# Nanobody recognition of N(G),N(G)-dimethylarginine dimethylaminohydrolase

The target is N(G),N(G)-dimethylarginine dimethylaminohydrolase: MTGHLLVRRPSPALAAGELTHIERVPADPALALQQWQGYVDAFASRGWTVHEIDPADEHPDGVFVEDTVVMFDDLAVITSPGTASRRGETATTEQALGALPAELGIQVSRILEPGHLDGGDVLKIGRTAYVGATTRTDAAGIAQLAGLLEPRGWQVVAVPVTKVLHLKSGVTALPDGTVIGYPPLIDDTTIFPEFLPAPEEHGTAVVDLGDGAIVMSSDAPRSAELYAARGLDVVTVPITEFEKLEGCVTCLSVRIRRS

The starting nanobody, numbered sequentially along its chain: QVQLVETGGGLVQPGGSLKLSCAASGSIFNMKEVGWYRQAPGKQRELVATMRSDGTEDSEDSVKGRFTISRDNAKNTVYLQMNSLKPEDTAVYYCNALARRRHSRMYWGQGTQVTVSS

Computed backbone of the complex, before any changes:
């Protein structure tokens, strides 16, 4: 099966999206572009078809496309971002979805105000969507998502998240459904059926490349060893310039998996 | 680690005023965002007002013009000035700070009760 990867290149204004004044070194746009290309190449080398969204240079956070749309099989749910500064990003994401090959059969729905939802709050395991109840994703947004998904055979589970901005800031999942995360960032690990502590904060985010492979940050070598010991083919990529902006490997793309 | 402690809650008559304080045990001027949320009985926690590090403020429509968020970096304290209080403002008020560190740590206080009743 071939996956489809939806991405947007980092803008020249990438550093303007950084709000961290204690960071001594701002994001370097040229290095960010190089790292972004390495990230995209990790998917392309594994047979993924890459779809690049039009540049949004006026949106410094435009590279973090995960927050603008969440995929559930053939359903694309355009989010309602919790911050006003990002709401302009969804229009170009929606246009890019409309430009996908018609044989993918993508159907589009939306989360509407007054509900809010960021895609970084949605963790999918099997046919269960764990949705962070956060400052960016509210009960109305979760209820709208549940209304879209439950008729399609999904279970939606709200997860309290008080220690971090998004659910996927603290957890993701290995291909077998084991939730991985850094325990100091997680309210309650027992809500997940299986949990494996990551030894490093940067080891909390992986993306399933298919065929027993994952991609993750090169800044989590102990986590990479742990996942490799579980039989996974671990691909690491440097993403330092995105990590300065609190981004991770999940943040940089939308994955569309069709069989 | 940042700890947040709210004070200034209490019982007040409709039309009255209160000023809430949130003392932080770490520097709040390094925080990406500071703010106030509230939770009424049987309701979910909702935004009241936030202030970003660049001074940009936002507030819920129902409190706009009545509530003002401010900060004193020398005292490491965030304030919420609440004027023209109404019974529907009755809630537990929570101070919140969003860290600038990797993975955007959030810190919450334990809350202070505000009751608006004649």
């Amino acid at each position: 099966m071939t996956g489809h990867l939806l991405v947007r290149r980092p803008s020249p204004a990438l550093a303007a999206g950084e709000l961290t004044h204690i960071e001594r070194v701002p994001a370097d746009p040229a290095l960010a572009l190089q790292q972004w290309q390495g990230y995209v190449d990790a998917f392309a080398s594994r047979g993924w078809t890459v779809h690049e969204i039009d540049p949004a240079d006026e949106h410094p956070d435009g590279v973090f496309v995960e927050d603008t749309v969440v995929m559930f099989d053939d359903l694309a749910v355009i989010t309602s971002p919790g911050t006003a500064s990002r709401r302009g990003e969804t229009a170009t994401t929606e246009q890019a979805l409309g430009a996908l090959p018609a044989e993918l059969g993508i159907q589009v729905s939306r989360i509407l105000e007054p509900g809010h939802l960021d895609g970084g709050d949605v963790l999918k395991i099997g046919r269960t969507a764990y949705v962070g109840a956060t400052t960016r994703t509210d009960a109305a947004g979760i209820a709208q998502l549940a209304g879209l998904l439950e008729p399609r055979g999904w279970q939606v589970v709200a997860v309290p998240v008080t220690k971090v901005l998004h659910l996927k800031s603290g957890v993701t999942a290995l291909p077998d459904g084991t939730v991985i995360g850094y325990p100091p960032l997680i309210d309650d690990t027992t809500i997940f059926p299986e949990f494996l502590p990551a030894p490093e904060e940067h080891g909390t985010a992986v993306v399933d490349l298919g065929d027993g492979a994952i991609v993750m940050s090169s800044d989590a070598p102990r986590s990479a060893e742990l996942y490799a010991a579980r039989g996974l083919d671990v691909v690491t990529v440097p993403i330092t310039e995105f990590e300065k902006l609190e981004g991770c490997v999940t943040c940089l793309s939308v994955r569309i998996r069709r069989s | 680690q940042v700890q947040l402690v709210e004070t200034g809650g209490g019982l007040v008559q409709p039309g009255g005023s209160l000023k809430l304080s949130c003392a932080a045990s770490g520097s709040i001027f390094n925080m990406k965002e500071v703010g106030w949320y509230r939770q009424a009985p049987g309701k979910q926690r909702e935004l009241v007002a936030t202030m970003r590090s660049d001074g940009t403020e936002d507030s819920e429509d129902s409190v706009k013009g009545r509530f003002t968020i401010s900060r004193d970096n020398a005292k490491n304290t965030v304030y919420l000035q609440m004027n023209s209080l109404k019974p529907e403002d009755t809630a537990v008020y929570y101070c919140n700070a969003l860290a600038r560190r990797r993975h955007s740590r959030m810190y919450w206080g334990q809350g202070t009760q505000v009751t608006v009743s004649s």

All structures and binding effects described here are predicted by computation, and none has been measured.

## N30W and R100F

Swapping in N30W and R100F is expected to give a far weaker binder than the starting nanobody, which remains the template, the best design so far. Originally, N30 in CDR1 rests against target I22, while R100 in CDR3 packs and hydrogen-bonds with target H21. The aromatic replacements leave no reliable pose, and either could be responsible.

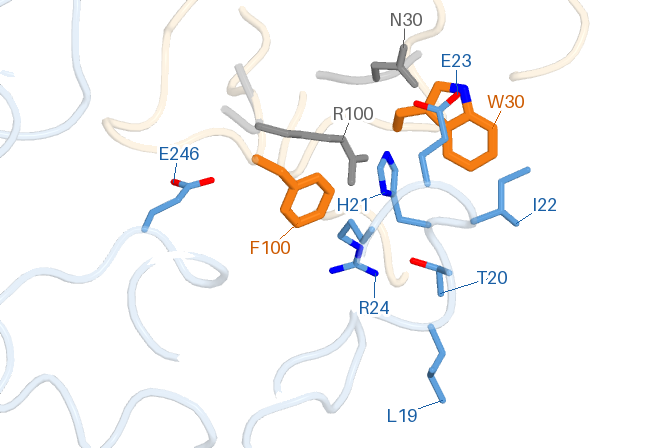
R100F and N30W are shown near target H21 and I22, with old side chains in gray, new ones in orange and target residues in blue. Dashes in these pictures mark polar contacts in a single prediction; the discussion ignores those that don't recur across predictions.

## S53Q, L98I and R102M

The design with S53Q, L98I and R102M is expected to be a weaker binder and is set aside. In the template, S53 in CDR2 grazes target H21, while L98 and R102 in CDR3 lie against target L165 and H202, respectively. Isoleucine branches closer to the backbone than leucine and may fit less well, but the new pose is too uncertain to tell.

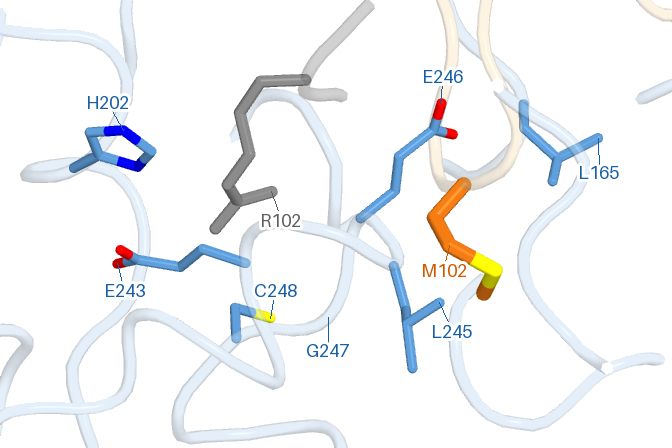
R102M is laid onto the template's pose near target H202 and E243.

## S53G and L98D

A far weaker binder is expected from S53G with L98D, so the template stands. No dependable pose emerges. Aspartate would put a charge where binder L98 meets the hydrophobic target L165, a plausible penalty, although glycine may also loosen CDR2.

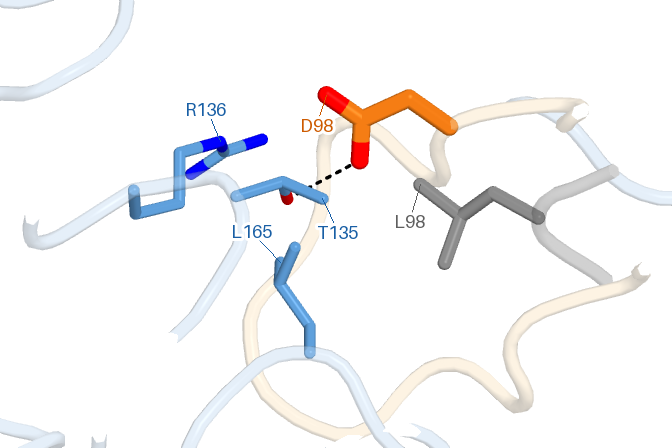
L98D is shown with target T135, R136 and L165.

## S53T and R105K

S53T and R105K together are expected to weaken binding, and neither is kept. The template's R105, in CDR3, leans on target L185 and forms a salt bridge with target E201. Lysine retains the charge but lacks the flat guanidinium group that may suit this site. The design cannot be placed reliably, so this remains an inference.

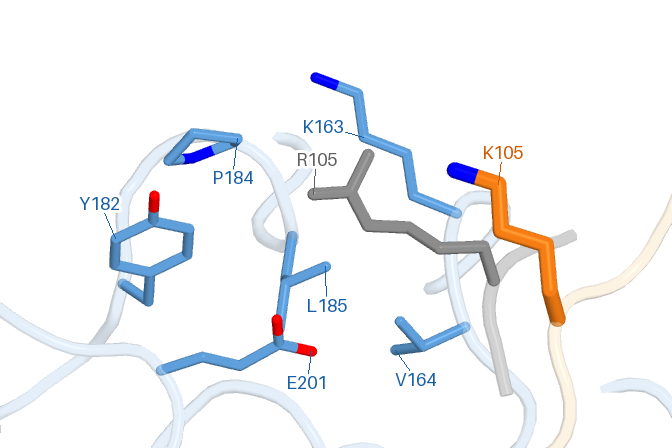
R105K appears beside target L185 and E201.

## K32F, R100T and H103T

With K32F, R100T and H103T, the nanobody is expected to be a weaker binder, and the template is unchanged. Its K32 only brushes target E246, but its H103 sits against target S169, L185 and E201 and hydrogen-bonds to the E201 backbone. Short threonines may reach neither these partners nor target H21, though their placement is unresolved.

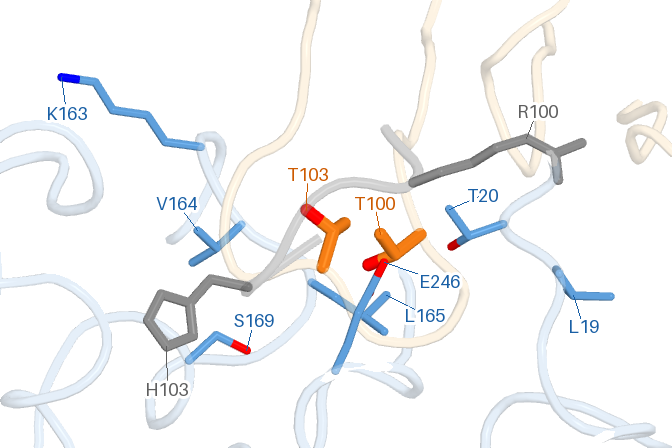
R100T and H103T are laid onto the template's pose near target T20, L165 and S169.

## R102K and S104R

The pair R102K and S104R is expected to make a weaker binder and is dropped. In the template's CDR3, S104 pairs backbone to backbone with target L165 and hydrogen-bonds to target E246. Arginine might complement that glutamate, yet be too bulky for so close an approach. There is no trustworthy pose to confirm this.

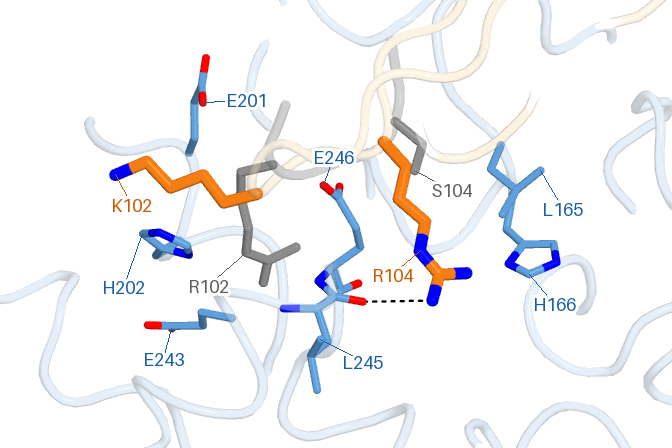
S104R and R102K are shown with target L165, H202 and E246.

## H103G and M106L

H103G with M106L is expected to bind about as well as the template, which stays in place. Binder G103 gives up the histidine's packing and hydrogen bond, and binder R100 no longer packs against target H21. In CDR3, L106 keeps methionine's backbone bond to target K163 and its contact with target V164, while trading target T135 for L165. The histidine seems dispensable, unless leucine compensates for it.

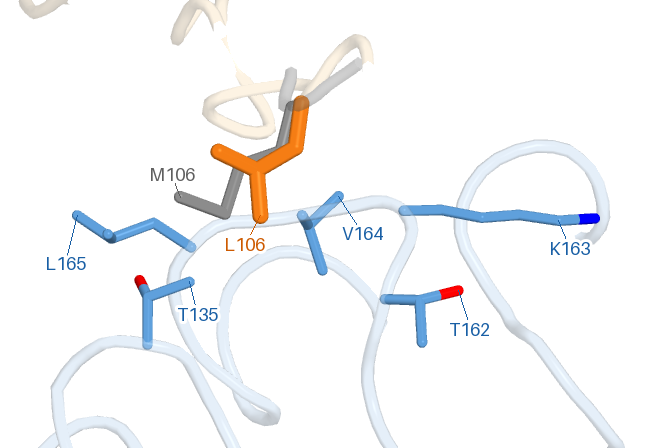
M106L is shown among target T135, K163, V164 and L165.

## R52E and S104G

The design carrying R52E and S104G is expected to be a stronger binder and becomes the template. In CDR2, R52 has no steady partner, whereas E52 hydrogen-bonds to target T83 and S85. Binder G104 loses serine's side-chain contacts but keeps the backbone bonds to target L165 and E246.

The pose shifts, giving binder D58 a salt bridge to target R87, while packing against target H21 and I22 is lost. The new CDR2 contacts may explain the gain, but neither swap is tested alone.

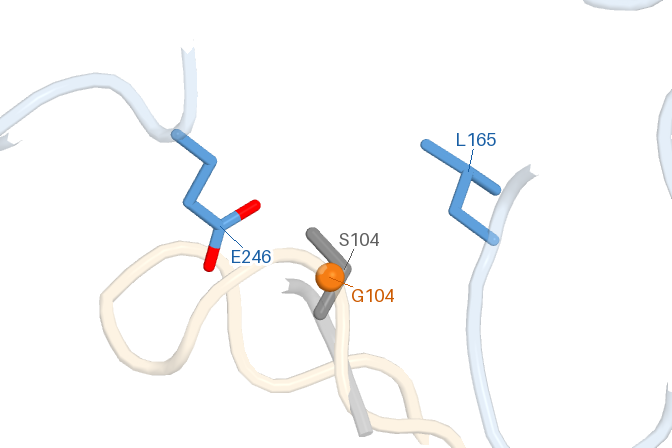
S104G is shown beside target L165 and E246.

## R101A, R102Y and H103G

Combining R101A, R102Y and H103G is expected to give a far stronger binder, and all three swaps enter the template. The outgoing CDR3 residues only skim the target, as does the new A101. Binder Y102, however, packs against target L185, E201, H202 and E243, and hydrogen-bonds to T204 and the E201 backbone. Binder G103 bonds through its backbone to target L165 and S169.

As the pose shifts, binder K32 gains salt bridges to target D61 and E246. Tyrosine offers both a broad ring and a polar tip, and glycine may let the loop settle closer, though their contributions cannot be separated.

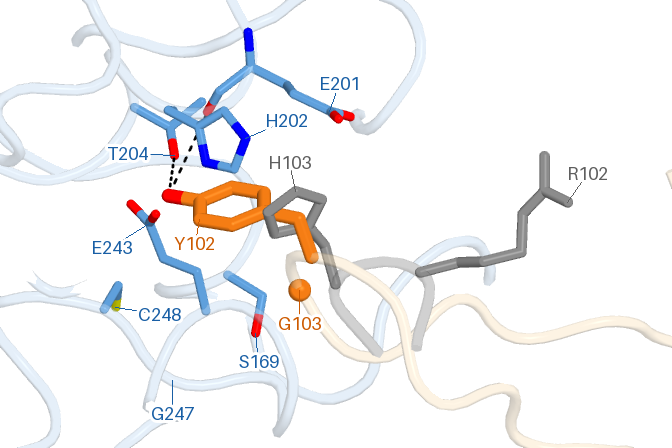
R102Y and H103G are shown near target S169, E201, H202 and T204, with the old binder laid onto the new pose.

## E33D and L98F

Weaker binding is expected from E33D with L98F, so neither is retained. In CDR1, D33 preserves the salt bridge to target R136. Binder F98 still meets target L165 and also reaches E246, but binder Y102 loses its hold on target E201 and H202. The larger residue at 98 may be nudging CDR3 out of place.

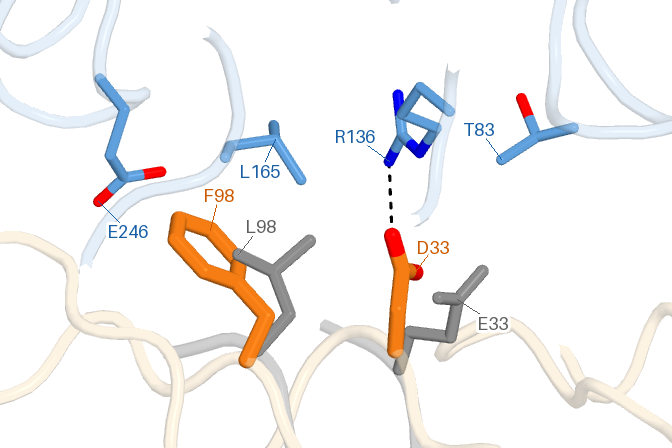
L98F and E33D appear with target R136, L165 and E246.

## N30S and A101R

The N30S and A101R design is expected to be a weaker binder, leaving the template as it is. Binder S30 loses asparagine's hydrogen bond and packing with target T20. Binder R101 gains a salt bridge to target D61 and bonds to the backbone of target L14 and A16. However, the pose shifts and binder K32 loses its salt bridges, suggesting that the new contacts displace more useful ones.

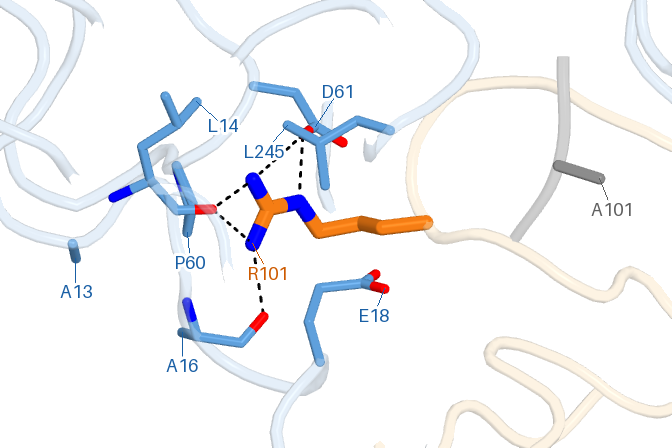
A101R is shown near target L14, A16 and D61, with the old binder laid onto the new pose.

## G104E and R105P

G104E and R105P are expected to yield a far weaker binder and are discarded. No convincing pose is found. Proline cannot replace the salt bridge from binder R105 to target E201, and glutamate adds bulk and negative charge where binder G104 bonds to target L165, near acidic E246. Either change could disrupt the loop.

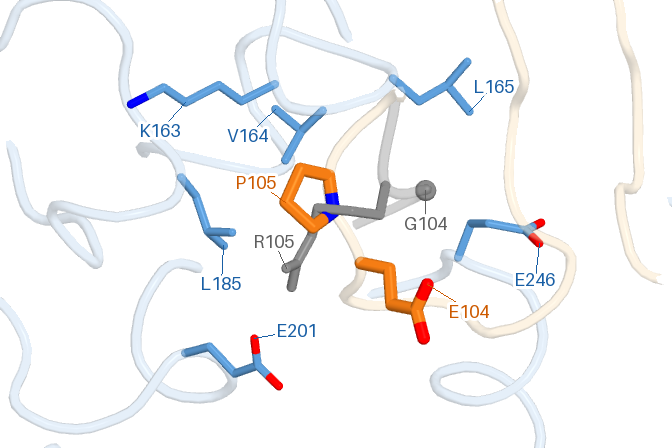
R105P and G104E are laid onto the template's pose near target L165, L185, E201 and E246.

## Y102I and R105H

A far weaker binder is also expected with Y102I and R105H, and the template holds. Binder I102 leaves the tyrosine's site for target D61, F64, G247 and C251. Binder H105 still touches target L185, but hydrogen bonds to target E201 and E246 replace its salt bridge. The salt bridges of binder K32 vanish too, so lost charge pairing may contribute.

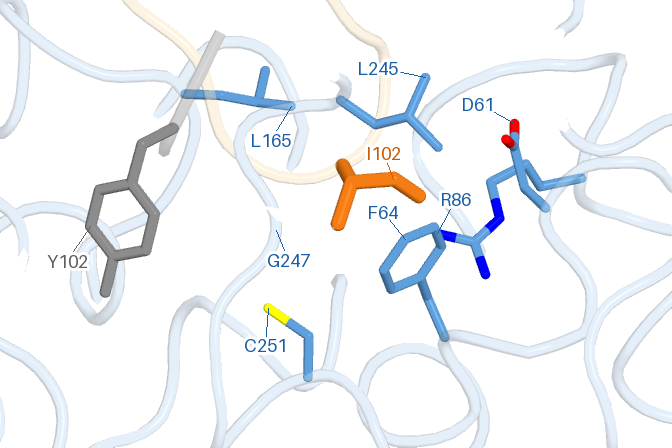
Y102I is shown near target D61, F64, G247 and C251, with the old binder laid onto the new pose.

## F29S and M106N

With F29S and M106N, the design is expected to be a stronger binder and takes over as the template. Position 29 in CDR1 only grazes target T20, before and after. Binder N106 sheds methionine's packing, keeps the backbone bond to target K163 and adds a hydrogen bond to the backbone of target V164.

Elsewhere, binder R100 gains a backbone bond to target R24, while binder Y102 and G104 lose their bonds to target E201 and L165, respectively. A short amide may suit the backbone of this target loop, although F29S could share the credit.

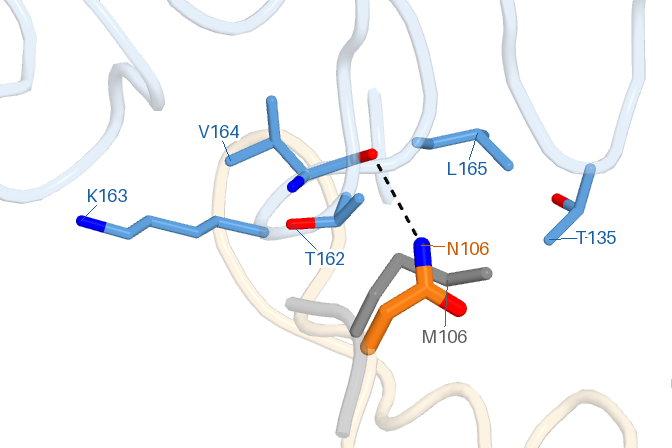
M106N is shown alongside target K163, V164 and L165.

## R100D and G104P

R100D together with G104P is expected to produce a far weaker binder and is not adopted. The template's R100 bonds to target R24 through its backbone, and its G104 lightly touches target L165 and E246. Proline may distort the loop, and aspartate may be repelled by nearby acidic residues, but the pose is too doubtful to decide.

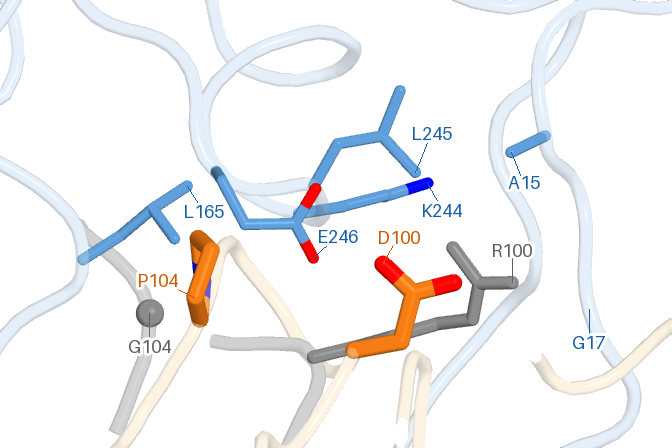
R100D and G104P are laid onto the template's pose near target L165, K244 and E246.

## L98I, G103K and N106D

The swaps L98I, G103K and N106D are expected to make a far weaker binder, and none is carried forward. Lysine may crowd the approach of binder G103 to target L165 and S169. Aspartate lacks the amide donor that binder N106 can offer target V164, and isoleucine reshapes the contact with target L165. Without a settled pose, the cause stays open.

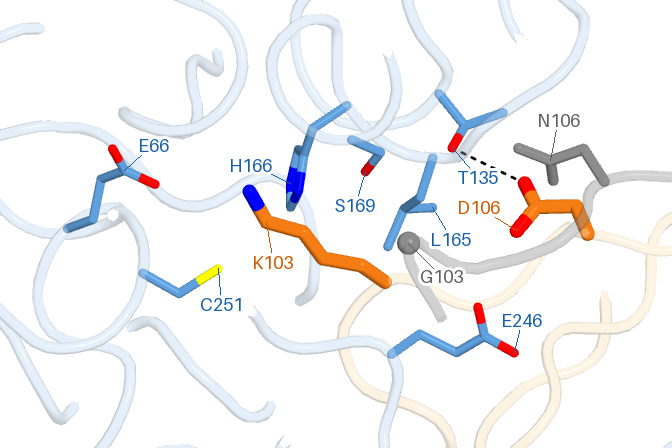
G103K and N106D appear with target T135, L165 and S169.

## The resulting nanobody

The best design carries F29S, R52E, R101A, R102Y, H103G, S104G and M106N. It is expected to be a far stronger binder than the starting nanobody, and its interface is modelled with confidence.

Its sequence is: QVQLVETGGGLVQPGGSLKLSCAASGSISNMKEVGWYRQAPGKQRELVATMESDGTEDSEDSVKGRFTISRDNAKNTVYLQMNSLKPEDTAVYYCNALARAYGGRNYWGQGTQVTVSS

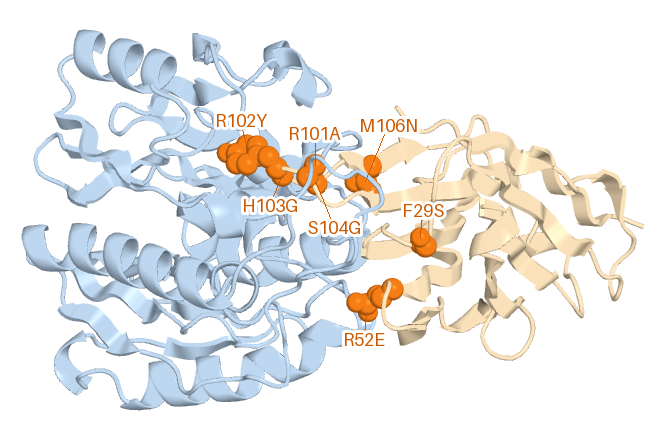
The whole complex is shown with the target in pale blue, the binder in pale orange and the side chains that differ from the start as orange spheres.

## What this target wants from a binder

The predictions favor a CDR3 that hydrogen-bonds along the backbone of target K163 to L165, with glycines at binder positions 103 and 104 and asparagine at 106. Around this stretch, they favor binder L98 against target L165, a tyrosine at binder 102 reaching target H202 and T204, and binder R105 paired with target E201.

Complementary charges support the modelled interface: binder K32 faces target D61 and E246, binder E33 faces target R136, and binder D58 faces target R87. Binder E52 hydrogen-bonds to target S85, while the framework aromatics Y37 and W108 rest on target T135.

The predictions disfavor designs with long charged residues at binder 103 or 104, proline at 104 or 105, or the tested replacements for L98, R100, Y102 and R105. Because swaps come in groups, these preferences are inferred from combinations. New contacts appear to be a poor trade when they dislodge binder Y102 or break the salt bridges of binder K32.